User: The target is a DUF4468 domain-containing protein: MKSIPLVALILLSSGLFAQDLAELDRRNGFKDLKLGTPIDSVQGAVFKKEIKEKNEFPAKLYEVENDAYKTIGEVRVKKIEVKTYKDKVYEIIVITQKDIRLMKGMEKSFGKPAYMTPTDSYNWNTKTLSLTFRDHSKNELRLTYRCYPLLQQMRLDKGKKIDDIAADF

The starting minibinder is: DEELSEEEEKEQEEKLRELKEDLYDMMNMDESKEEKLEQARDIVERGKGLKGKFKRKFEKFAKEMEELVEQ

Structure prediction before any mutation:
């Protein structure tokens, strides 16, 4: 019983959508705004503030002001934020007007998402990234791309610092 | 339970959602069971900052997720 739920969860998240998710991996971000790229290459990025990812890892928040990102087809984009770790983009947040056609377009591009009841969100997950779709506010939708390798790198960097401390004893 | 303002309740609700999303991402990352359990423990520690019913909801959810990873 218990091992079946873990395996089923992994298989449902990965296996059901693996074929359709190759396009998500290929795109690796929103239009030409890609996960893992240096912030200096993101035209229109305006520094907003320093943040701590997961209350621990120093990161920076930018807002992106660029006419190339004002729409998704006919759906208006209201705001784009990116988060960076060591100056590389690890999260892209796209806020849009509410429009039912957005989900239909995402399903056409990436296949059917997994609906996650605990977060009331729709998710596409590959081995390297997640894309989350949910309500942002009454009249707005939120898309969030997250870069798994950079999130993992944060933890590796922390482990290296601890190893360096241990080596000096 | 401490009574929260409408704004405080929205803030707590969003914090709870973010922690749950982090647990879900942890489950989907291509990492060892030990690494996933370490992540879960770190996320649980962050959840201790939640208030009242939100803390209880998160602790129940996190325990269920850790048990799934342990299997």
């Amino acid at each position: 019983m218990k091992s079946i739920p873990l395996v089923a969860l992994i298989l449902l998240s990965s296996g059901l959508f693996a074929q359709d998710l190759a396009e998500l991996d290929r795109r690796n971000g929103f239009k030409d705004l890609k996960l893992g790229t240096p912030i200096d290459s993101v035209q229109g990025a305006v520094f907003k503030k320093e943040i701590k990812e997961k209350n621990e890892f120093p990161a920076k928040l930018y807002e992106v002001e660029n006419d190339a990102y004002k729409t998704i087809g006919e759906v208006r984009v209201k705001k784009i934020e990116v988060k960076t770790y060591k100056d590389k983009v690890y999260e892209i947040i796209v806020i849009t007007q509410k429009d039912i056609r957005l989900m239909k377009g995402m399903e056409k591009s990436f296949g059917k998402p997994a609906y996650m009841t605990p977060t009331d969100s729709y998710n596409w997950n590959t081995k390297t990234l997640s894309l989350t779709f949910r309500d942002h506010s009454k009249n707005e939708l939120r898309l969030t791309y997250r870069c798994y390798p950079l999130l993992q790198q944060m933890r590796l960097d922390k482990g290296k610092k601890i190893d360096d401390i241990a080596a000096d004893f | 339970d401490e009574e929260l303002s409408e704004e405080e309740e929205k803030e707590q609700e969003e914090k709870l959602r973010e922690l749950k999303e982090d647990l879900y991402d942890m489950m989907n990352m291509d990492e060892s069971k030990e690494e996933k359990l370490e992540q879960a423990r770190d996320i649980v520690e962050r959840g201790k900052g939640l208030k009242g019913k939100f803390k209880r909801k998160f602790e129940k959810f996190a325990k269920e997720m850790e048990e799934l990873v342990e299997q």

All structures and binding effects discussed here are computed predictions, not measurements.

Is N28G with Q71R harmful or helpful?

Advisor: Harmful, the prediction suggests. N28, on the binder's first helix, rests against target N125 and Y148, whereas glycine only grazes target T126 and Y148. Binder Y24 also trades target N123 and N125 for P118 and T119. Position 71 makes no lasting contact either way, so N28G is the likelier cause, though it isn't isolated.

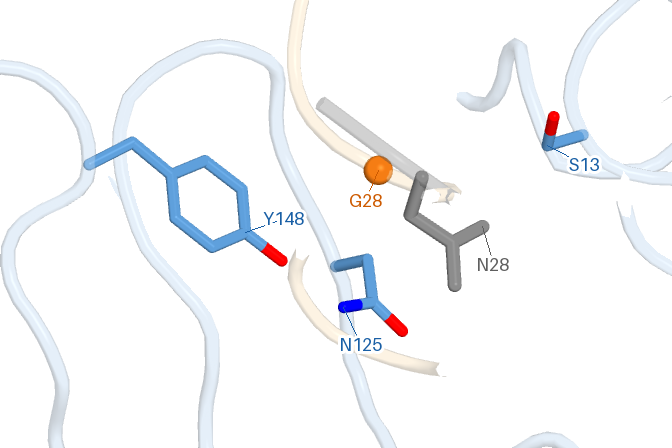
N28G near target S13, N125 and Y148, with the old side chain gray, the new orange and target residues blue. The close-ups each come from a single predicted structure, whose polar contacts are dashed; the text counts only contacts that most of the models share.

User: Is binding lost with E38S?

Advisor: No, a gain is predicted. E38, on helix 2, has no steady partner, but serine hydrogen-bonds to target R155. Binder D42 gains salt bridges to target R155 and K158, while binder E31 and Q39 lose their bonds to R155. The smaller side chain may let that arginine settle differently. E38S joins the baseline.

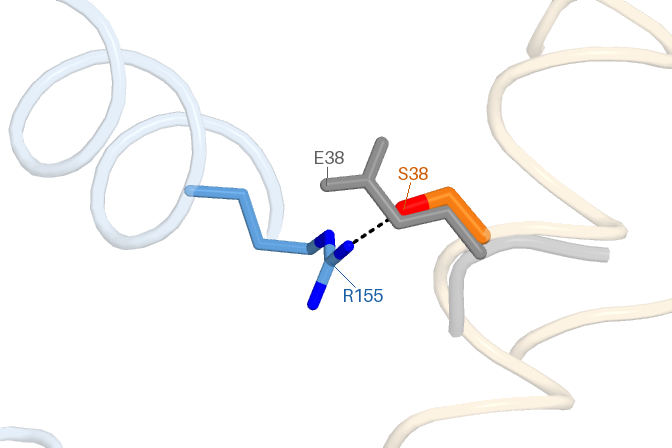
E38S beside target R155.

User: Suppose someone swaps in Y24I. Is that an upgrade?

Advisor: No, a predicted downgrade. In this baseline, Y24 on helix 1 lies against target I10 and M116. Isoleucine touches M116 and T119 instead, and binder D25 loses its hydrogen bond to target Y148. A short, branched side chain may seat the helix less well.

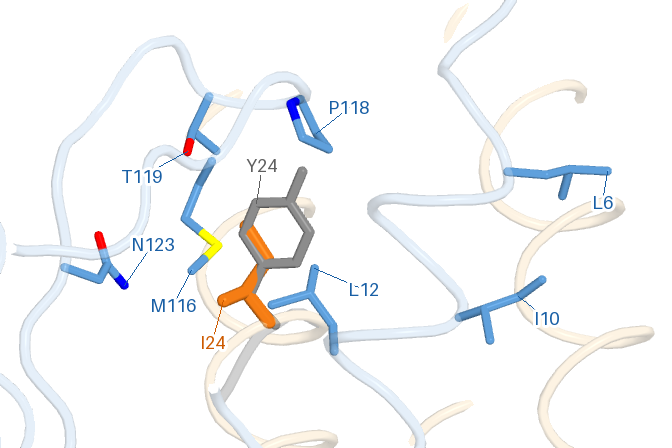
Y24I among target I10, M116 and T119.

User: Is the D25Q, F61M mutant an improvement over the baseline?

Advisor: No, it's modelled as a large step backward. D25, on helix 1, forms a salt bridge with target R146 and a hydrogen bond with Y148. Glutamine loses both, bonding to target K54, and the binder shifts. Position 61, on helix 3, touches target P118 either way. The lost charge is a plausible cause, but F61M may contribute.

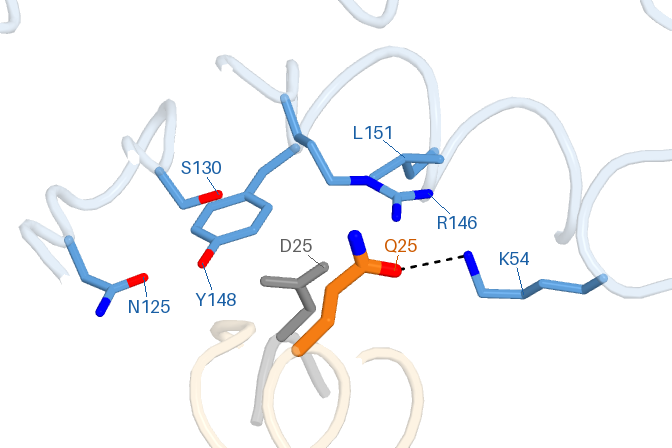
D25Q with target K54, R146 and Y148.

User: Say we engineer in D25S. Gain, loss, or no real change?

Advisor: A large predicted loss. No reliable bound arrangement emerges, so there are no new contacts to read. Serine is short and neutral, and presumably cannot replace the carboxylate that engages target R146 and Y148.

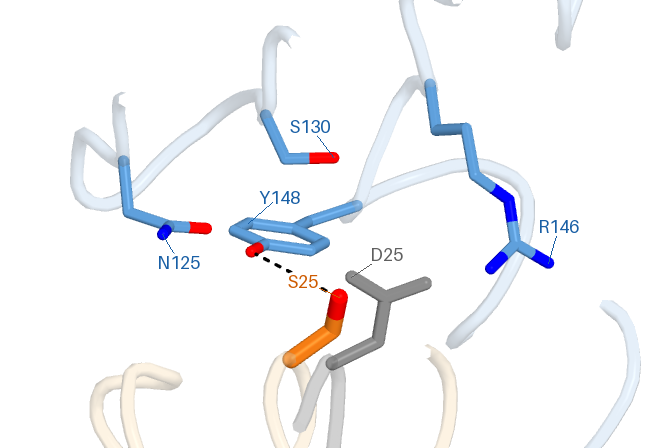
D25S with target S130, R146 and Y148.

User: Is R46Y harmful or helpful?

Advisor: Very harmful, by the prediction. R46, on helix 2, lies against target K54, and with tyrosine the binder cannot be placed with confidence. Arginine and lysine are both positive, so their contact may depend on a long, flexible chain that a rigid ring cannot mimic.

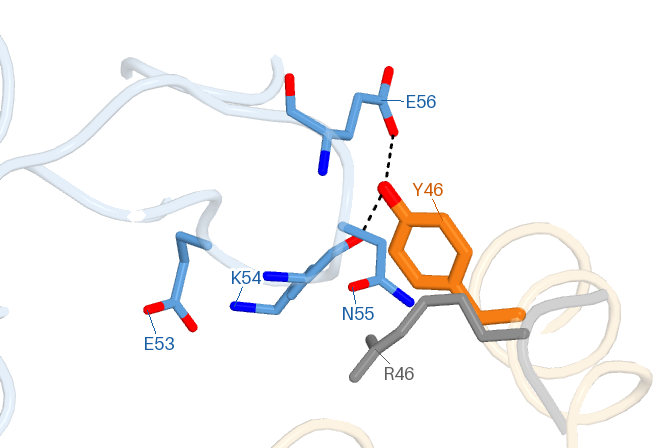
R46Y near target E53, K54 and E56.

User: Is binding lost with Y24Q?

Advisor: Yes, predicted binding declines sharply. Tyrosine covers target I10 and M116, while the glutamine mutant finds no convincing way to dock. A polar amide is probably a poor substitute for a ring against these hydrophobic residues.

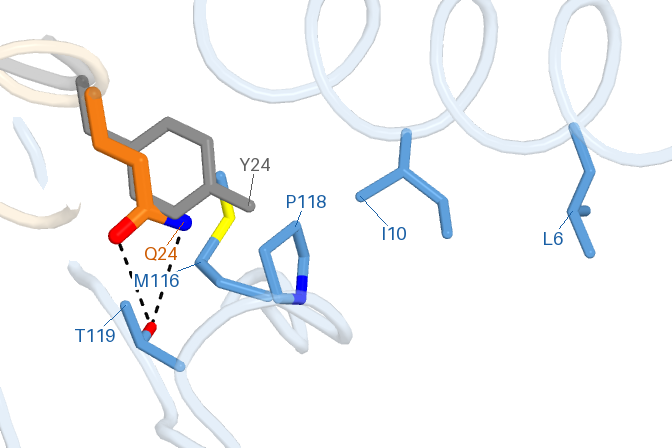
Y24Q near target I10 and M116.

User: Would swapping in E64D be an upgrade?

Advisor: No, a computed downgrade. E64, on helix 3, only brushes target V7, and the shorter aspartate has no steady contact. So small a difference doesn't explain the result.

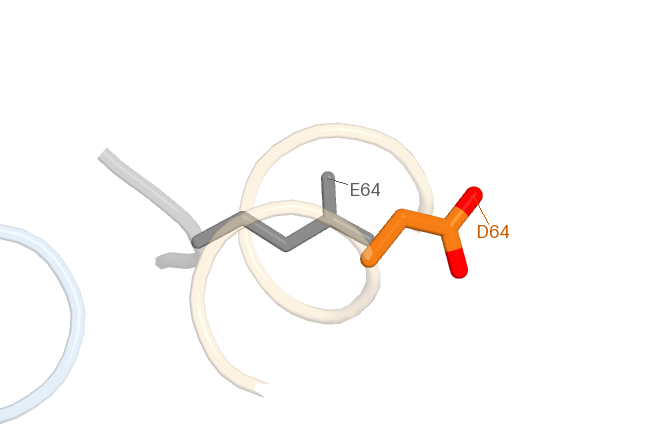
E64D, with the old binder laid onto the new pose.

User: Does M29L improve on the baseline?

Advisor: No, a big step backward is predicted. M29, in the loop after helix 1, nestles among target Y148, L151 and Q152. With leucine, the binder's placement becomes uncertain. Both are hydrophobic, so methionine's reach and unbranched shape seem to matter.

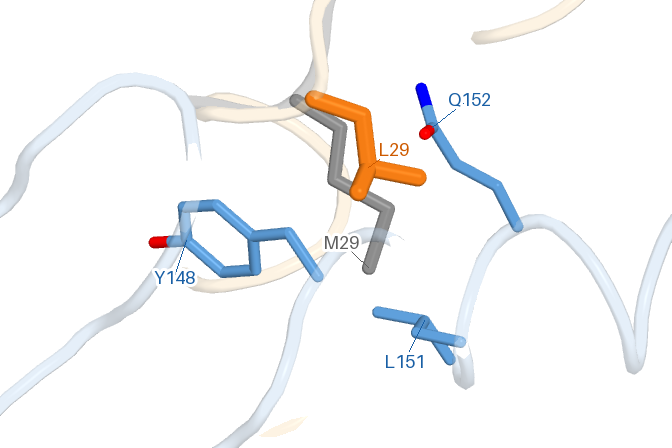
M29L against target Y148, L151 and Q152.

User: Say we introduce Y24V. Gain, loss, or no real change?

Advisor: A heavy loss, as modelled. Valine keeps target I10 but gives up M116, probably for lack of reach. Binder S38 also loses its hydrogen bond to target R155, and a new one from binder N28 to target N125 apparently cannot compensate.

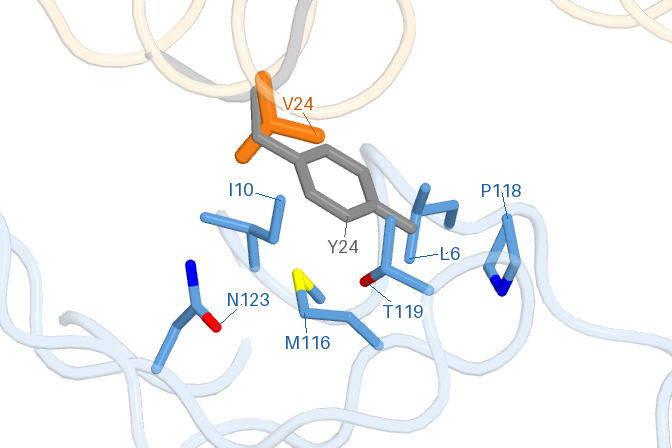
Y24V near target I10, M116 and N123.

User: Is K20L harmful or helpful?

Advisor: Helpful, the prediction indicates. K20, on helix 1, leans on target P118 and T119 and hydrogen-bonds to the P118 backbone. Leucine drops that bond but keeps both contacts, perhaps covering the proline without the cost of partly burying a charge. K20L joins E38S in the baseline.

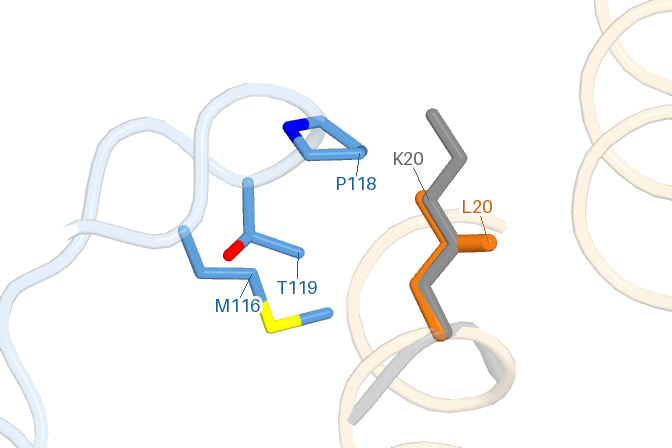
K20L beside target M116, P118 and T119.

User: Is binding lost with E35D plus K57I?

Advisor: Yes, it's expected to decline. On helix 2, aspartate loses E35's salt bridge to target R155. On helix 3, isoleucine loses K57's glancing touch with target P118. R155 also exchanges its bonds with binder S38 and D42 for ones with E31 and Q39. That reshuffling may be the cost, but neither mutation is tested alone.

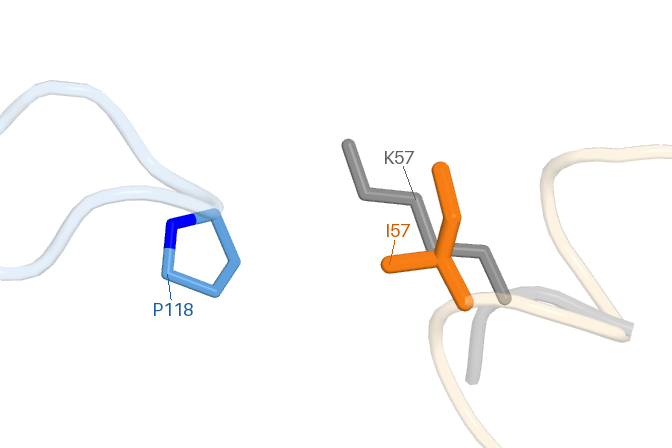
K57I near target P118.

User: Suppose someone swaps in M27L and N28H. An upgrade?

Advisor: Yes, a predicted upgrade. Both sit late in helix 1, where position 27 has no steady target contact before or after. H28 keeps target N125 but leaves Y148, and binder E14 loses its salt bridge to target R134. These contacts don't explain the gain, and neither mutation can claim it alone. Both enter the baseline.

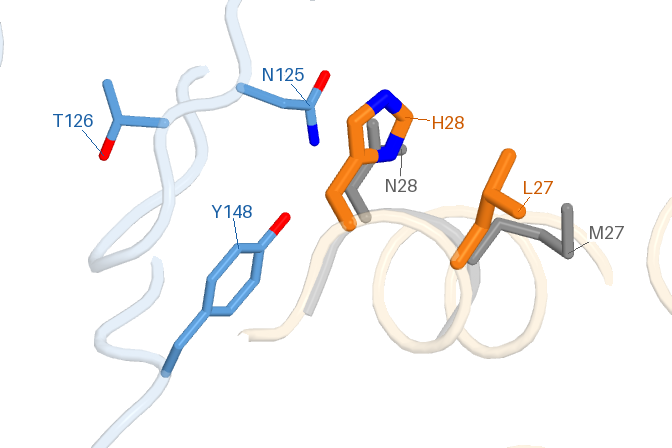
N28H and M27L with target N125, T126 and Y148.

User: Is the Y24I, R46K mutant an improvement?

Advisor: No, it's a computed step backward. Y24 now spans target M116, N123 and N125, and isoleucine retains only M116. K46 bonds to the backbone of target K54 and pairs with E56, but binder S38 loses target R155 and binder F61 loses target M116. The decline fits Y24I's effect alone, leaving lysine's own effect unclear.

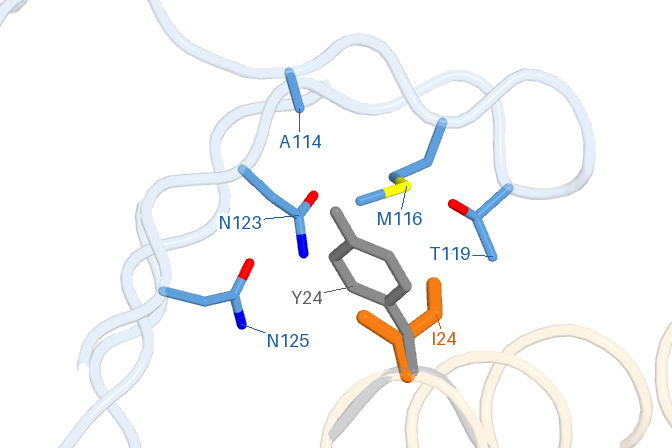
Y24I with target M116, N123 and N125.

User: Say we build in R46E. Gain, loss, or no real change?

Advisor: A predicted loss. Glutamate might seem a natural partner for target K54, yet it hardly reaches the lysine that arginine rests against. Its shorter chain, or repulsion from target E53 and E56, could be responsible.

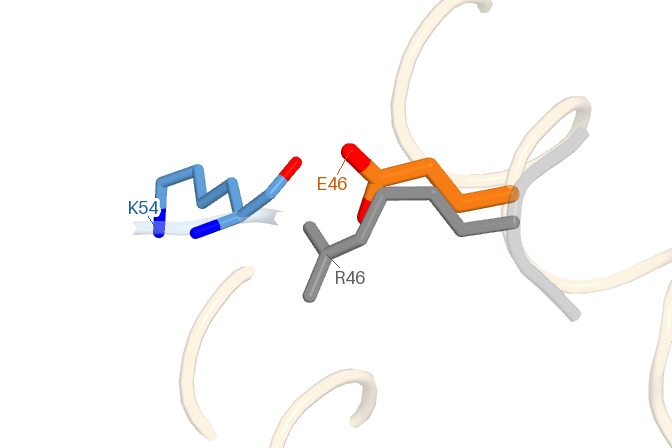
R46E beside target K54.

User: Is L20F harmful or helpful?

Advisor: Strongly harmful, as modelled. Phenylalanine still meets target P118 and T119, but the binder shifts, its F61 leaving target M116 while its E14 regains target R134. The ring may be too bulky for a spot that suits leucine.

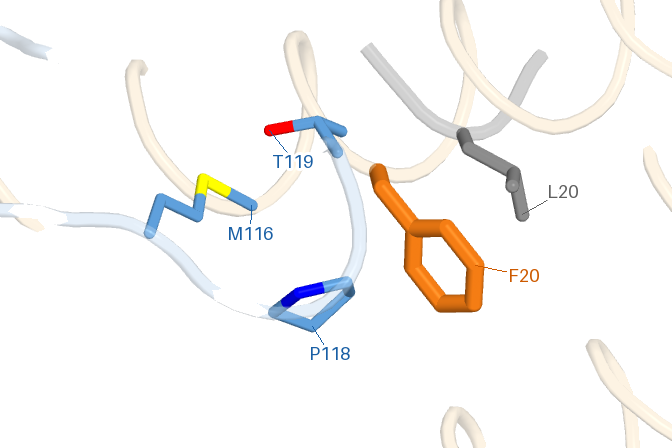
L20F with target M116, P118 and T119.

User: Is binding lost with E31F?

Advisor: Yes, computed binding falls steeply. E31, in the loop after helix 1, hydrogen-bonds to target Q152. Phenylalanine lies against Q152 and R155 but cannot make that bond, and binder D30 loses target K127. Salt bridges gained by binder E14 and D42 don't rescue it, suggesting the loop needs its polar anchor.

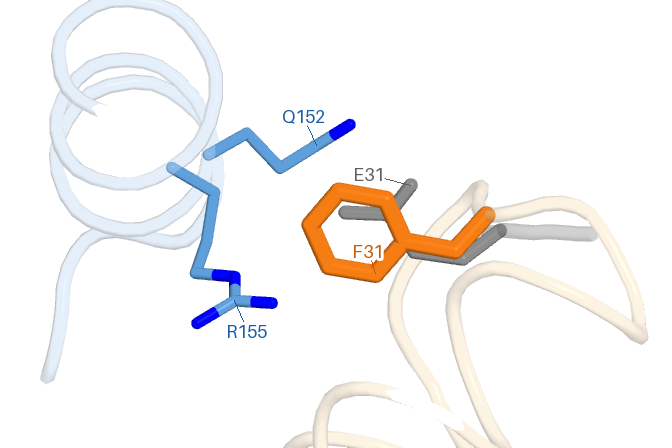
E31F beside target Q152 and R155.

User: Would swapping in R17Y be an upgrade?

Advisor: No, a downgrade is expected. R17, on helix 1, rests on target R134 despite their like charges and hydrogen-bonds to the backbone of target T119. Tyrosine touches both residues but loses the bond, which may be worth more than relief from repulsion.

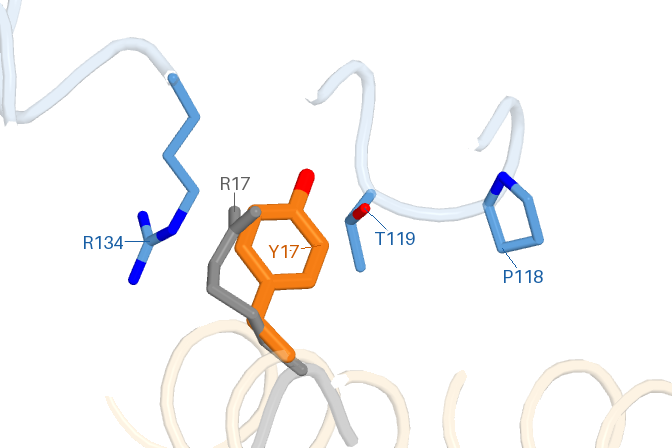
R17Y with target P118, T119 and R134.

User: Is R46Y an improvement over the current baseline?

Advisor: No, it's again a large predicted setback. Tyrosine loses target K54 and finds no steady replacement. Binder M26 picks up target R155, but binder L20, D30 and E31 lose their packing against target P118, K127 and Q152, respectively. R46 may therefore help seat the whole binder.

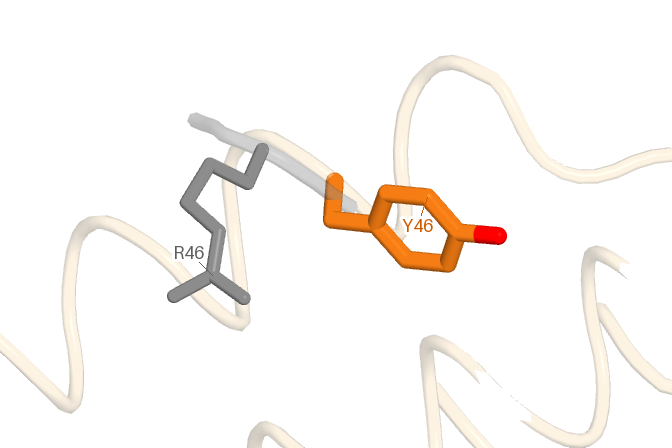
R46Y, with the old binder laid onto the new pose.

User: Which design comes out best overall?

Advisor: The one carrying K20L, M27L, N28H and E38S, predicted to bind far better than the start, with a confidently modelled interface: DEELSEEEEKEQEEKLRELLEDLYDMLHMDESKEEKLSQARDIVERGKGLKGKFKRKFEKFAKEMEELVEQ

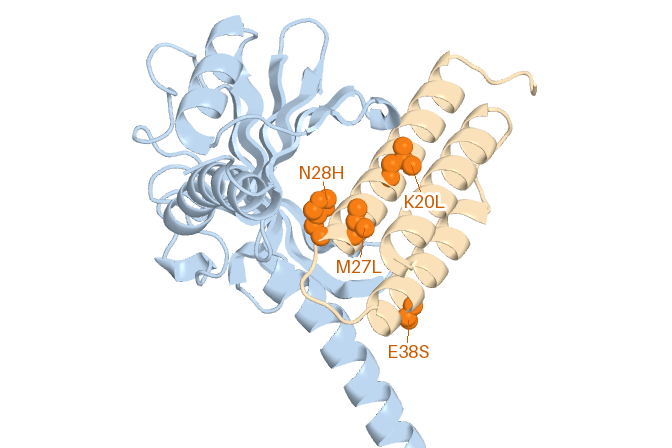
The final complex, target pale blue and binder pale orange, with side chains that differ from the start as orange spheres.

User: What does this target want from a binder?

Advisor: On helix 1, the predictions favor aspartate at 25 for target R146 and Y148, tyrosine at 24 across target M116, N123 and N125, leucine at 20 on target P118 and T119, and arginine at 17 for the T119 backbone. Binder L27 and H28 are favored as a pair.

In the loop, they favor flexible methionine at 29 against target Y148, L151 and Q152, with glutamate at 31 bonding to Q152. On helix 2, they favor polar E35, S38 and D42 around target R155, and arginine at 46 along target K54.

They argue against neutralizing binder D25, replacing Y24 with smaller side chains, branching at 29, glutamate at 46, and aromatic rings at 17, 20, 31 or 46.